# Reading an antibody interface with DinB

One aspartate stands out at this site: it sits on a strand of the target, ringed by lysines from the antibody. The target is the putative damage-inducible protein DinB from Nocardiopsaceae, or possibly one domain of it, and the binder is an antibody Fv.

Target sequence: MTDATPGPTAPAAFSASTDPARPVGDTAPLPGPLTVDQVAPWVLGTTTADERATLTGFLDYLRWAAARKARGLTDSDSRRRLVPSDTTVAGVLRHLTLVERNWFQRVLRADPAVEDELRPLLAAVESTFTVPDHTPIAAVIADYERECARSRAAVADHALDHAADHDELGPVSLRWILVHMIEETARHAGHLDILREQTDGTTGDRDPA

Starting binder: VH: QVQLQESGPGLVKPSETLSLTCTVSGFPVNSYKNHWVRQAPGKGLEWLGVIYQLGGTNYNTPFTSRLTISVDTSKNQFSLKLSSVTAADTAVYYCARAEFKALDHWGQGTLVTVSS VL: EIVLTQSPDFQSVTPKEKVTITCRASQSVYSNLHWYQQKPDQSPKLLIKHVNTLESGIPSRFSGSGSGTDFTLTINSLEAEDAATYYCQQTKVSPKTFGQGTKLEIK

Here is the predicted structure of the unmutated complex.
Amino acid sequence: MTDATPGPTAPAAFSASTDPARPVGDTAPLPGPLTVDQVAPWVLGTTTADERATLTGFLDYLRWAAARKARGLTDSDSRRRLVPSDTTVAGVLRHLTLVERNWFQRVLRADPAVEDELRPLLAAVESTFTVPDHTPIAAVIADYERECARSRAAVADHALDHAADHDELGPVSLRWILVHMIEETARHAGHLDILREQTDGTTGDRDPA
Amino acid sequence: QVQLQESGPGLVKPSETLSLTCTVSGFPVNSYKNHWVRQAPGKGLEWLGVIYQLGGTNYNTPFTSRLTISVDTSKNQFSLKLSSVTAADTAVYYCARAEFKALDHWGQGTLVTVSS
Amino acid sequence: EIVLTQSPDFQSVTPKEKVTITCRASQSVYSNLHWYQQKPDQSPKLLIKHVNTLESGIPSRFSGSGSGTDFTLTINSLEAEDAATYYCQQTKVSPKTFGQGTKLEIK
């Protein structure tokens, strides 16, 4: 199967009208904040889809879910330490940004500049949760969404069976990378759910009524 | 100082197994990817395979059924075994280390002749 | 498998002249292309990694360029000690294939 799409089309504004709801699949962030009803088709529309559409749909939904849990927080709330570790909402999203960059730019694209950039950070994985003082949460979200767009571009350029050369693991397929990223993003989206609830009582993946 | 040194028999009979060891110094053998490359007399370089830091391997397609690369971290060595050899396997065999994919350090090479 | 085709197979060159050697990949290797020098009866030596990054200790007369499928090794002002066989290698996908080699001799 040829993989020409970066993931299932997320509607820029899903509607009952004739307008196709295709997000822009480039290096730019997704258009504005989307509601859960606008993104639900990213997963629900893949129940009988091919493997690429299914995997990319799940990952895009989880990317949206993770970013959503940081939206609307003040800068100070995004850095609140609500557990005994140094884990914060901003830190988790920063970590996810670097994990996106590692798997899609460092490993899949084998970009030497990204290899040089990330190597010291990956040697001390706890440092990937560190956000520079006074960084606005809006900037953290924008960086994450920009990296996700770069990831979609990289995915579009490779077949699912393409085996990237990982220094420690050996060959890893794009299929494996996508499954791993679903695992990684889902786990941290769950962490973000709890941290957000502790901050302001917001629960679940649906917008408040 | 980073060094790699091949060792093993220089003569192997047809149908038998070619065995070579690469002894490395200056780095732990499992901290880099390590490769085997060979060069038949008068010919170019032929990539044989790699052993990754966690012990996985990948072999060039014609060798997948005959080649085994392994590591012994206690001796700081990695090894090559090539079964069912023929005269076509006569070559200089090199071990090499990869840093960020490029083979930055090579052994001196050892000639292995397959002959009755 | 990605095939790397070098040009020329052989070149006889005059000292102090500029030499170019090309390497063409059968499909894109992005920037995962490296160059090695092998002098007679010696092991290969890494010259250039990732298309254009000079390995430590390699003279600045060596340079690399290209992207995707077409790559060039350049020797500016050739020295007598540069007589050797030169190989390109791709490391984007396994097998990590080499080009067939380009032999340079000094006139």

All structures and changes in binding here are computed by a model, not measured. Binder residues are marked heavy-chain or light-chain and numbered sequentially along each chain, not by an antibody scheme. Each design is compared with the parent, the best design up to that point.

## Design 1

Heavy-chain Phe100, in CDR-H3, rests against the target's helical Glu115 and Arg119. What happens with aspartate in its place?

Prediction: The design ranks worse, and the parent stays. The model cannot place this binder reliably, but aspartate plausibly gives up the ring's packing and brings a like charge near target Glu115.

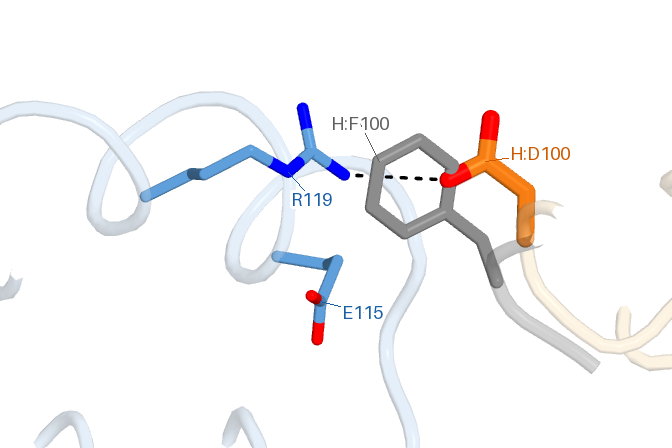
Aspartate (orange) in place of heavy-chain Phe100 (gray), with target Glu115 and Arg119 (blue). Only one of the repeated predictions is pictured each time, with dashes for its possible hydrogen bonds; only those that persist from model to model count as bonds in the text.

## Design 2

In CDR-H2, heavy-chain Leu54 touches target Glu168, and their backbones share a hydrogen bond. How does tyrosine in place of Leu54 fare?

Prediction: It is far less likely to bind, by the model, so leucine remains. No trustworthy pose emerges; a rigid ring may fit poorly against this target loop.

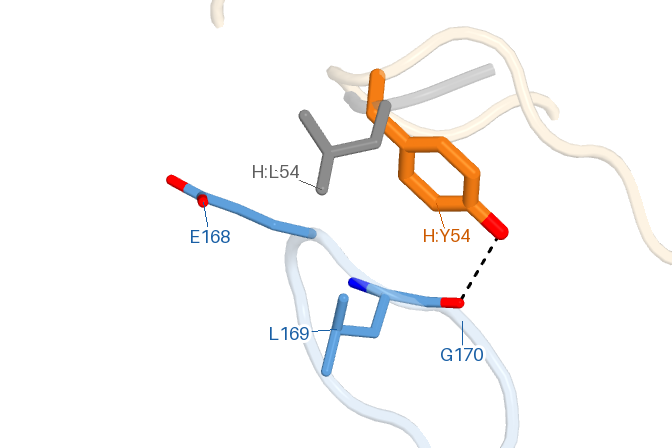
Tyrosine in place of heavy-chain Leu54, with target Glu168, Leu169 and Gly170.

## Design 3

Light-chain Lys92, in CDR-L3, hydrogen-bonds to target His162 and the backbone of target Leu108. What does tyrosine do here?

Prediction: Superior by the score, this design becomes the parent. The tyrosine lies against target His162 and hydrogen-bonds to target His158, while light-chain Ser31 now meets target Pro112. A ring with a polar tip probably suits these loop histidines.

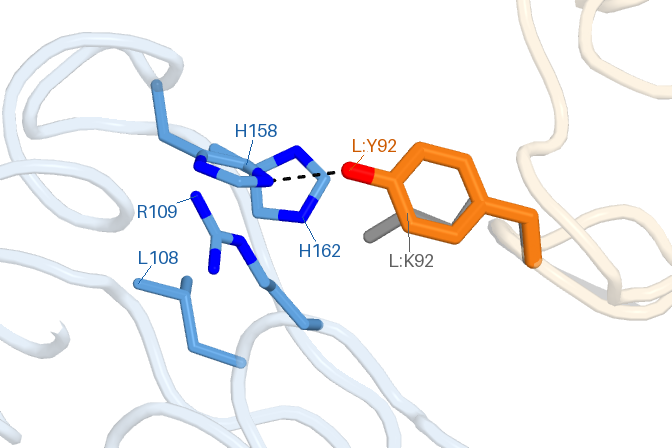
Tyrosine in place of light-chain Lys92, with target Leu108, His158 and His162.

## Design 4

Light-chain Ser31, in CDR-L1, touches target Pro112. What follows from glutamate in its place?

Prediction: The design ranks better, and the substitution is carried forward. Glutamate keeps the proline contact and adds a salt bridge to target Arg109, the likely source of the gain. Light-chain Tyr30 also settles against target Arg109 and His158.

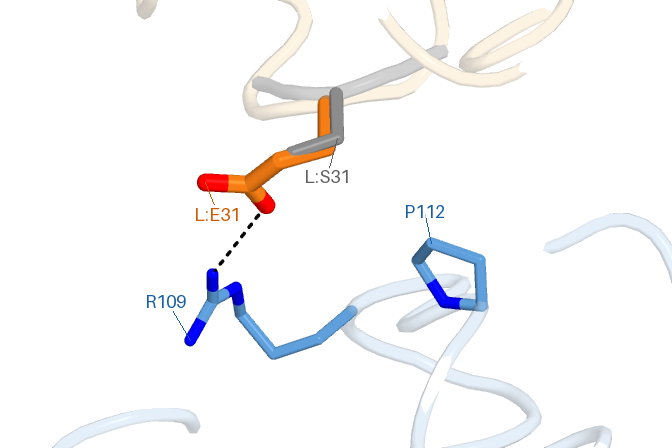
Glutamate in place of light-chain Ser31, with target Arg109 and Pro112.

## Design 5

Light-chain Tyr30 leans on target Arg109 and His158, while light-chain Val93 only grazes target His162 and Ala163. What if glycine takes the place of both?

Prediction: The pair is inferior by the score and is dropped. Neither glycine holds a contact, and light-chain Tyr92 loses its hydrogen bond to target His158. Lost packing or looser loops could be responsible, and neither substitution can be singled out.

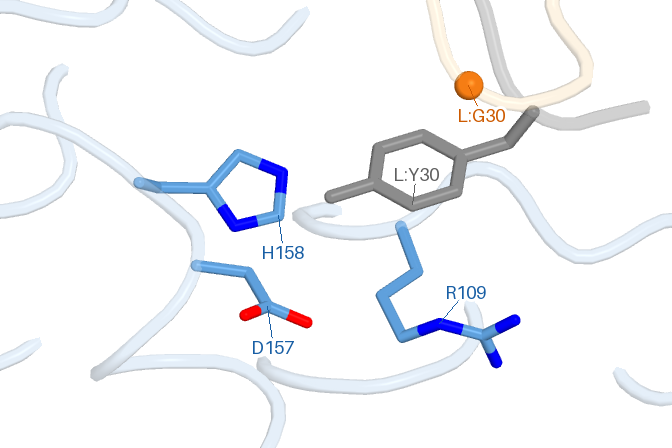
Glycine in place of light-chain Tyr30, with target Arg109, Asp157 and His158.

## Design 6

Heavy-chain Gln53, in CDR-H2, lies along target Asp167 and Glu168, bonding backbone to backbone with the former. How does leucine compare?

Prediction: It ranks about level, and the parent stays. Leucine makes the same contacts, although heavy-chain Leu54 loses its backbone bond to target Glu168. Position 53 seems to work mainly through its backbone, which both residues share.

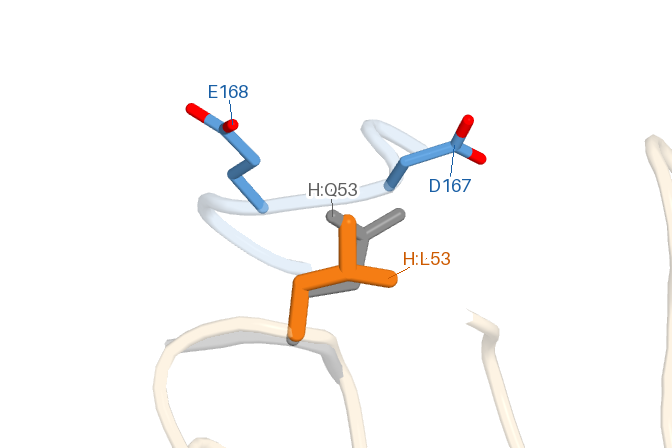
Leucine in place of heavy-chain Gln53, with target Asp167 and Glu168.

## Design 7

Light-chain Tyr92 hydrogen-bonds to target His158 and rests on target His162. What comes of threonine in its place?

Prediction: The design ranks far worse, so tyrosine is kept. Threonine merely brushes target Ala163, and light-chain Tyr30 parts from target Arg109. It is probably too short to reach the histidines, as both lysine and tyrosine can.

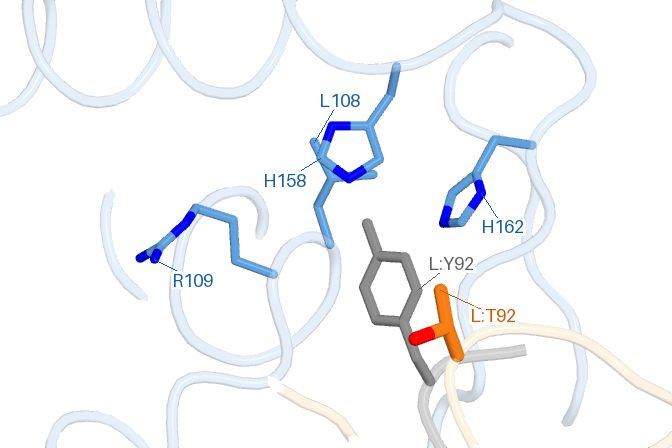
Threonine in place of light-chain Tyr92, with target Arg109, His158 and His162.

## Design 8

Heavy-chain Tyr52, in CDR-H2, hydrogen-bonds to target Asp165 and nestles among target Asp165, His166, Asp167, Gly170 and Pro171. What is the effect of histidine here?

Prediction: By the model, it is less likely to bind, and the parent stands. Histidine hydrogen-bonds to the target backbone at His166 and Asp167 but packs only against Gly170. The new bonds apparently cannot make up for the larger ring's coverage and its hydroxyl.

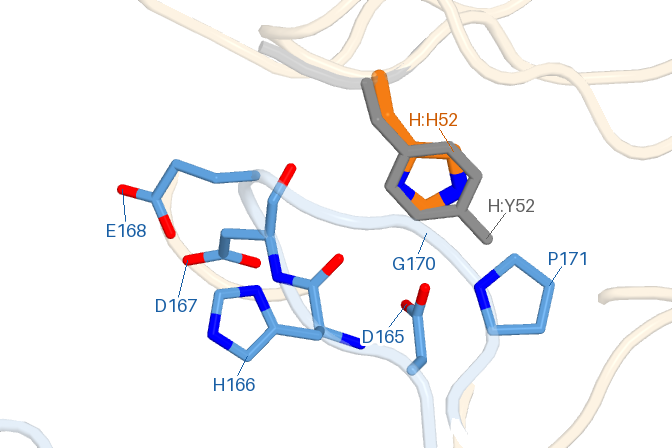
Histidine in place of heavy-chain Tyr52, with target Asp165, His166, Asp167 and Gly170.

## Design 9

Light-chain Lys96, in CDR-L3, forms a salt bridge with target Asp165. Where does tyrosine in place of Lys96 rank?

Prediction: The score is essentially unchanged, and lysine stays. Tyrosine touches and hydrogen-bonds to the same aspartate, while light-chain Tyr30 loses contact with target His158. A neutral donor may suffice because heavy-chain lysines still offer positive charge nearby.

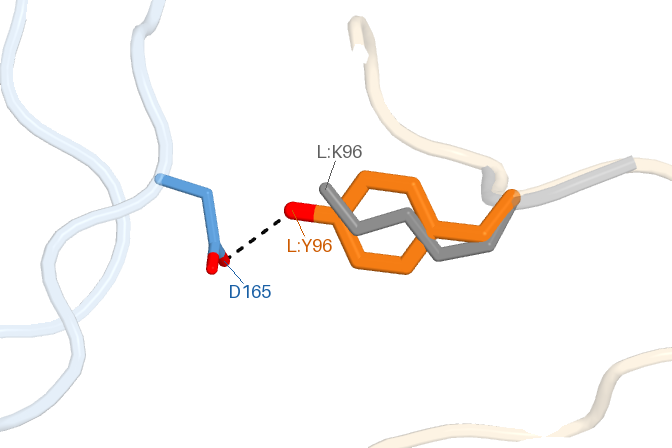
Tyrosine in place of light-chain Lys96, with target Asp165.

## Design 10

Heavy-chain Lys33, in CDR-H1, forms salt bridges with target Asp165 and Asp167 and lies against the latter. What happens with phenylalanine in its place?

Prediction: This design is inferior by the score and is set aside. The ring still touches target Asp167, but the salt bridges are gone. Heavy-chain Tyr52 also loses its packing with target His166 and Asp167, and heavy-chain Lys101 its bond to the backbone of target Asp165. The charge likely helps seat these neighbours too.

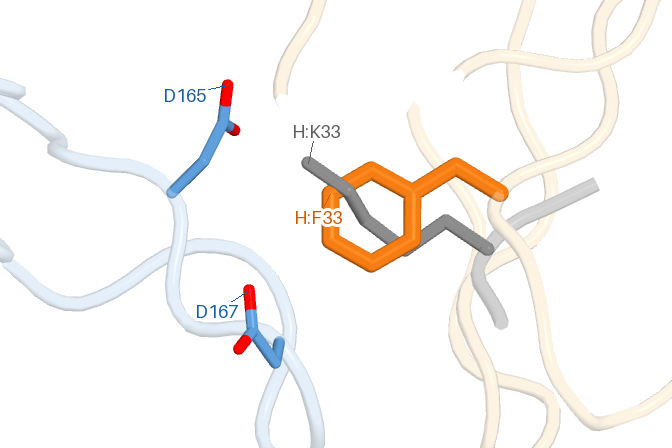
Phenylalanine in place of heavy-chain Lys33, with target Asp165 and Asp167.

## Design 11

Heavy-chain Tyr52 spans the target surface between Asp165 and Pro171. How does alanine in its place fare?

Prediction: It ranks far worse, leaving the parent unchanged. No dependable pose is available to inspect, but a methyl group presumably supplies neither the broad packing nor the hydrogen bond.

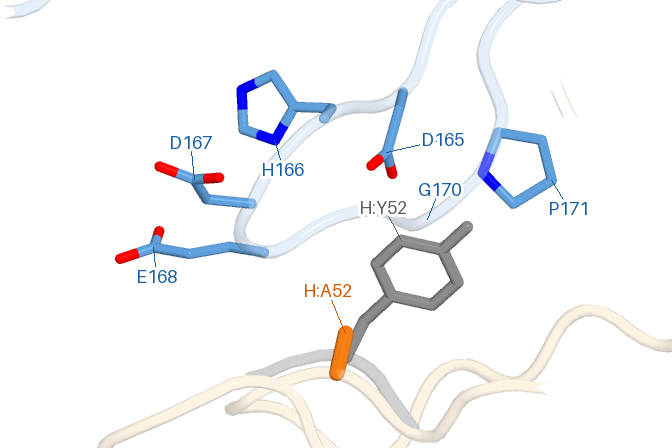
Alanine in place of heavy-chain Tyr52, with target Asp165, Asp167, Gly170 and Pro171.

## Design 12

Heavy-chain Leu54 meets target Glu168, and light-chain Glu31 pairs with target Arg109 and touches target Pro112. What about asparagine in place of Leu54 together with tryptophan in place of Glu31?

Prediction: The combination is less likely to bind, by the model, and neither substitution is kept. Asparagine retains leucine's contacts, adds a hydrogen bond to the backbone of target Glu168 and reaches target Leu169. Tryptophan covers target Asp111 and Pro112, and heavy-chain Tyr52 slips off target His166. Losing the salt bridge to target Arg109 is a plausible cost, though the two effects cannot be separated.

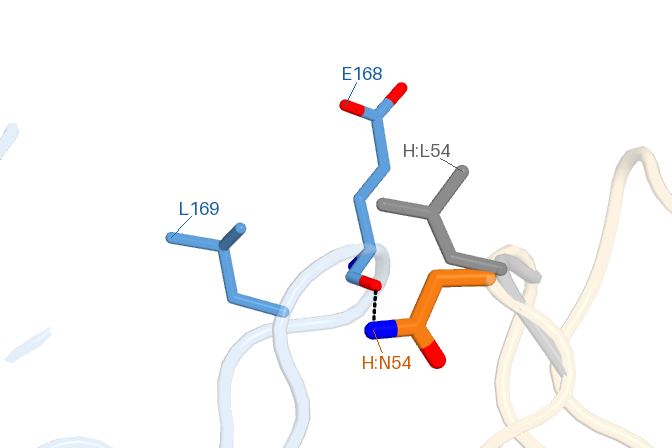
Asparagine in place of heavy-chain Leu54, with target Glu168 and Leu169 and the old binder laid onto the new pose.

## Design 13

Heavy-chain Gln53 and Leu54 bond through their backbones to target Asp167 and Glu168. What results from lysine in place of Gln53 and arginine in place of Leu54?

Prediction: The design is about as likely to bind, by the model, so the parent remains. Lysine repeats glutamine's contacts, while arginine touches target Glu168 and Leu169 without the backbone bond. Neither forms a salt bridge, which may be why positive charge beside this acidic loop brings no net gain.

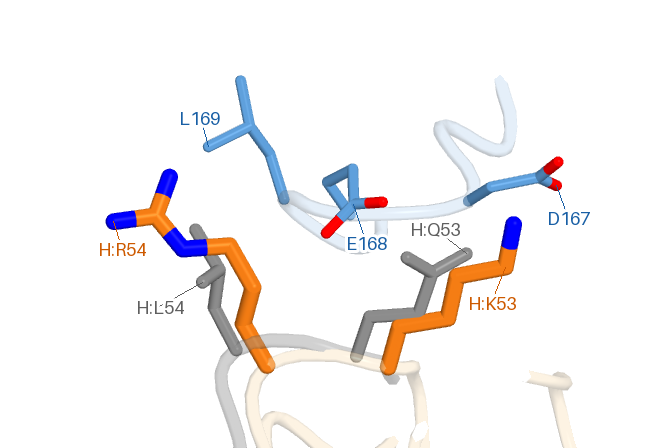
Lysine and arginine in place of heavy-chain Gln53 and Leu54, with target Asp167, Glu168 and Leu169.

## Design 14

Neither heavy-chain Glu99, in CDR-H3, nor light-chain Glu55, in CDR-L2, has a lasting target contact. What happens with aspartate in place of Glu99 and methionine in place of Glu55?

Prediction: The design ranks better, and both substitutions pass into the parent. Aspartate forms a salt bridge with target Arg119, while methionine finds no regular partner. Light-chain Tyr92 gains a hydrogen bond to the backbone of target Leu108 and contact with target Ala110. The shorter acid may position its charge better, but either substitution could contribute.

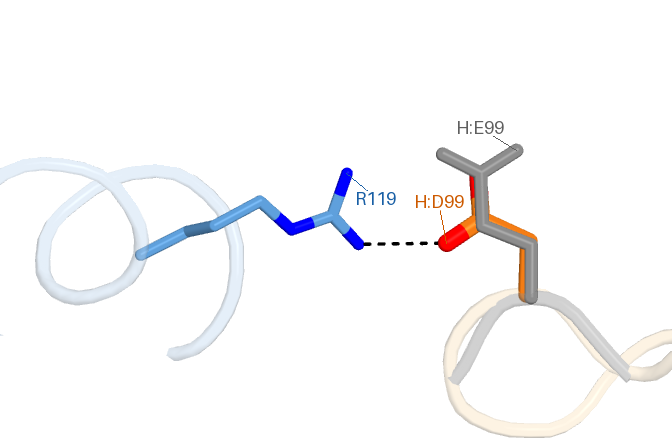
Aspartate in place of heavy-chain Glu99, with target Arg119.

## Design 15

In this parent, light-chain Tyr30 rests on target Arg109. How does lysine in its place compare?

Prediction: The two rank about equally, and tyrosine stays. Lysine forms a salt bridge with target Asp157, but heavy-chain Phe100 loses contact with target Asp111, and light-chain Tyr92 its bond to target Leu108. The gain and losses seem to cancel.

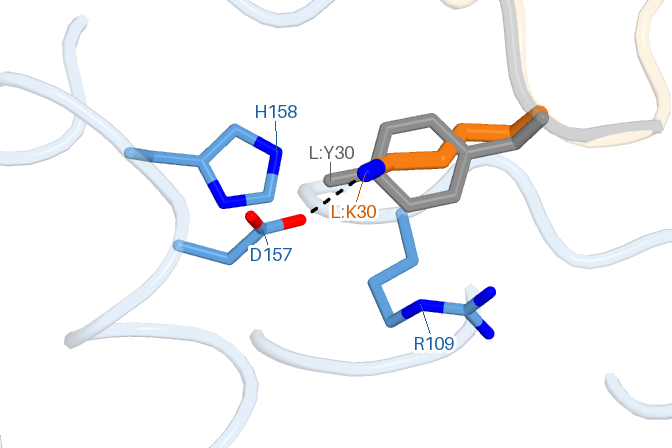
Lysine in place of light-chain Tyr30, with target Arg109, Asp157 and His158.

## Design 16

Heavy-chain Tyr52 covers target Asp165 and its neighbours, and light-chain Tyr30 touches target Arg109. What follows from isoleucine in place of Tyr52 with alanine in place of Tyr30?

Prediction: Far inferior by the score, the pair is not kept. Its pose is too uncertain to show contacts. Losing heavy-chain Tyr52 is a likely cause, given Designs 8 and 11, though the alanine may add to the cost.

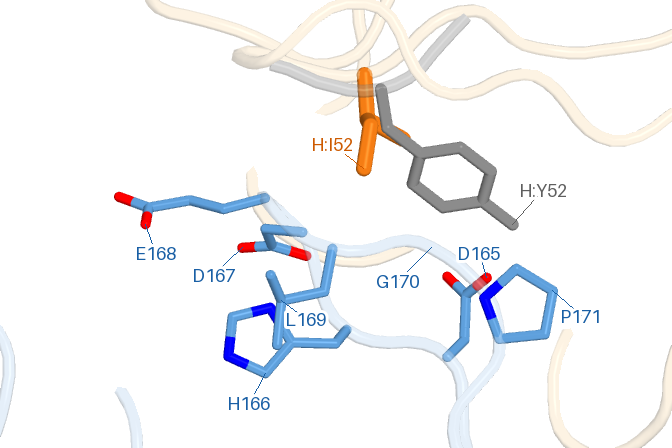
Isoleucine in place of heavy-chain Tyr52, laid onto the earlier design's pose, with target Asp165 through Pro171.

## The best design

Design 14 is the best overall, ranking far better than the start, with a confidently predicted interface. It carries light-chain Glu31, Met55 and Tyr92, and heavy-chain Asp99.

Final binder: VH: QVQLQESGPGLVKPSETLSLTCTVSGFPVNSYKNHWVRQAPGKGLEWLGVIYQLGGTNYNTPFTSRLTISVDTSKNQFSLKLSSVTAADTAVYYCARADFKALDHWGQGTLVTVSS VL: EIVLTQSPDFQSVTPKEKVTITCRASQSVYENLHWYQQKPDQSPKLLIKHVNTLMSGIPSRFSGSGSGTDFTLTINSLEAEDAATYYCQQTYVSPKTFGQGTKLEIK

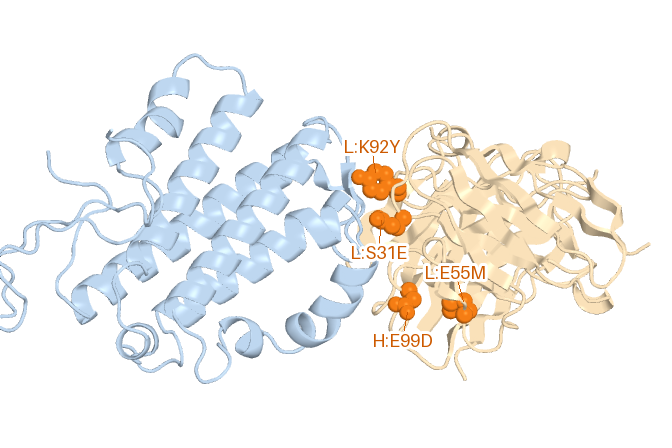
The whole final complex, with the target pale blue, the binder pale orange and the side chains that differ from the start as orange spheres.

## What this target wants

Around target Asp165 and Asp167, the predictions favor positive charge beside a broad aromatic ring. Heavy-chain Lys33 and Lys101 pair with the acids, and heavy-chain Tyr52 supplies packing and a hydroxyl. Light-chain position 96 accepts either lysine or tyrosine as a hydrogen-bond donor.

On the helical side, the favored designs offer acids to the target's arginines: light-chain Glu31 for Arg109 and heavy-chain Asp99 for Arg119, the latter introduced only together with light-chain Met55. The model also prefers phenylalanine to aspartate at heavy-chain position 100, and tyrosine at light-chain position 92 to reach target His158 and His162.

There is more freedom at heavy-chain position 53, which bonds through its backbone, and at light-chain position 30, where tyrosine and lysine rank alike. The predictions argue against shrinking heavy-chain Tyr52 or light-chain Tyr92, trading heavy-chain Lys33 for a nonpolar ring, putting tyrosine at heavy-chain position 54, or placing glycines at both light-chain positions 30 and 93.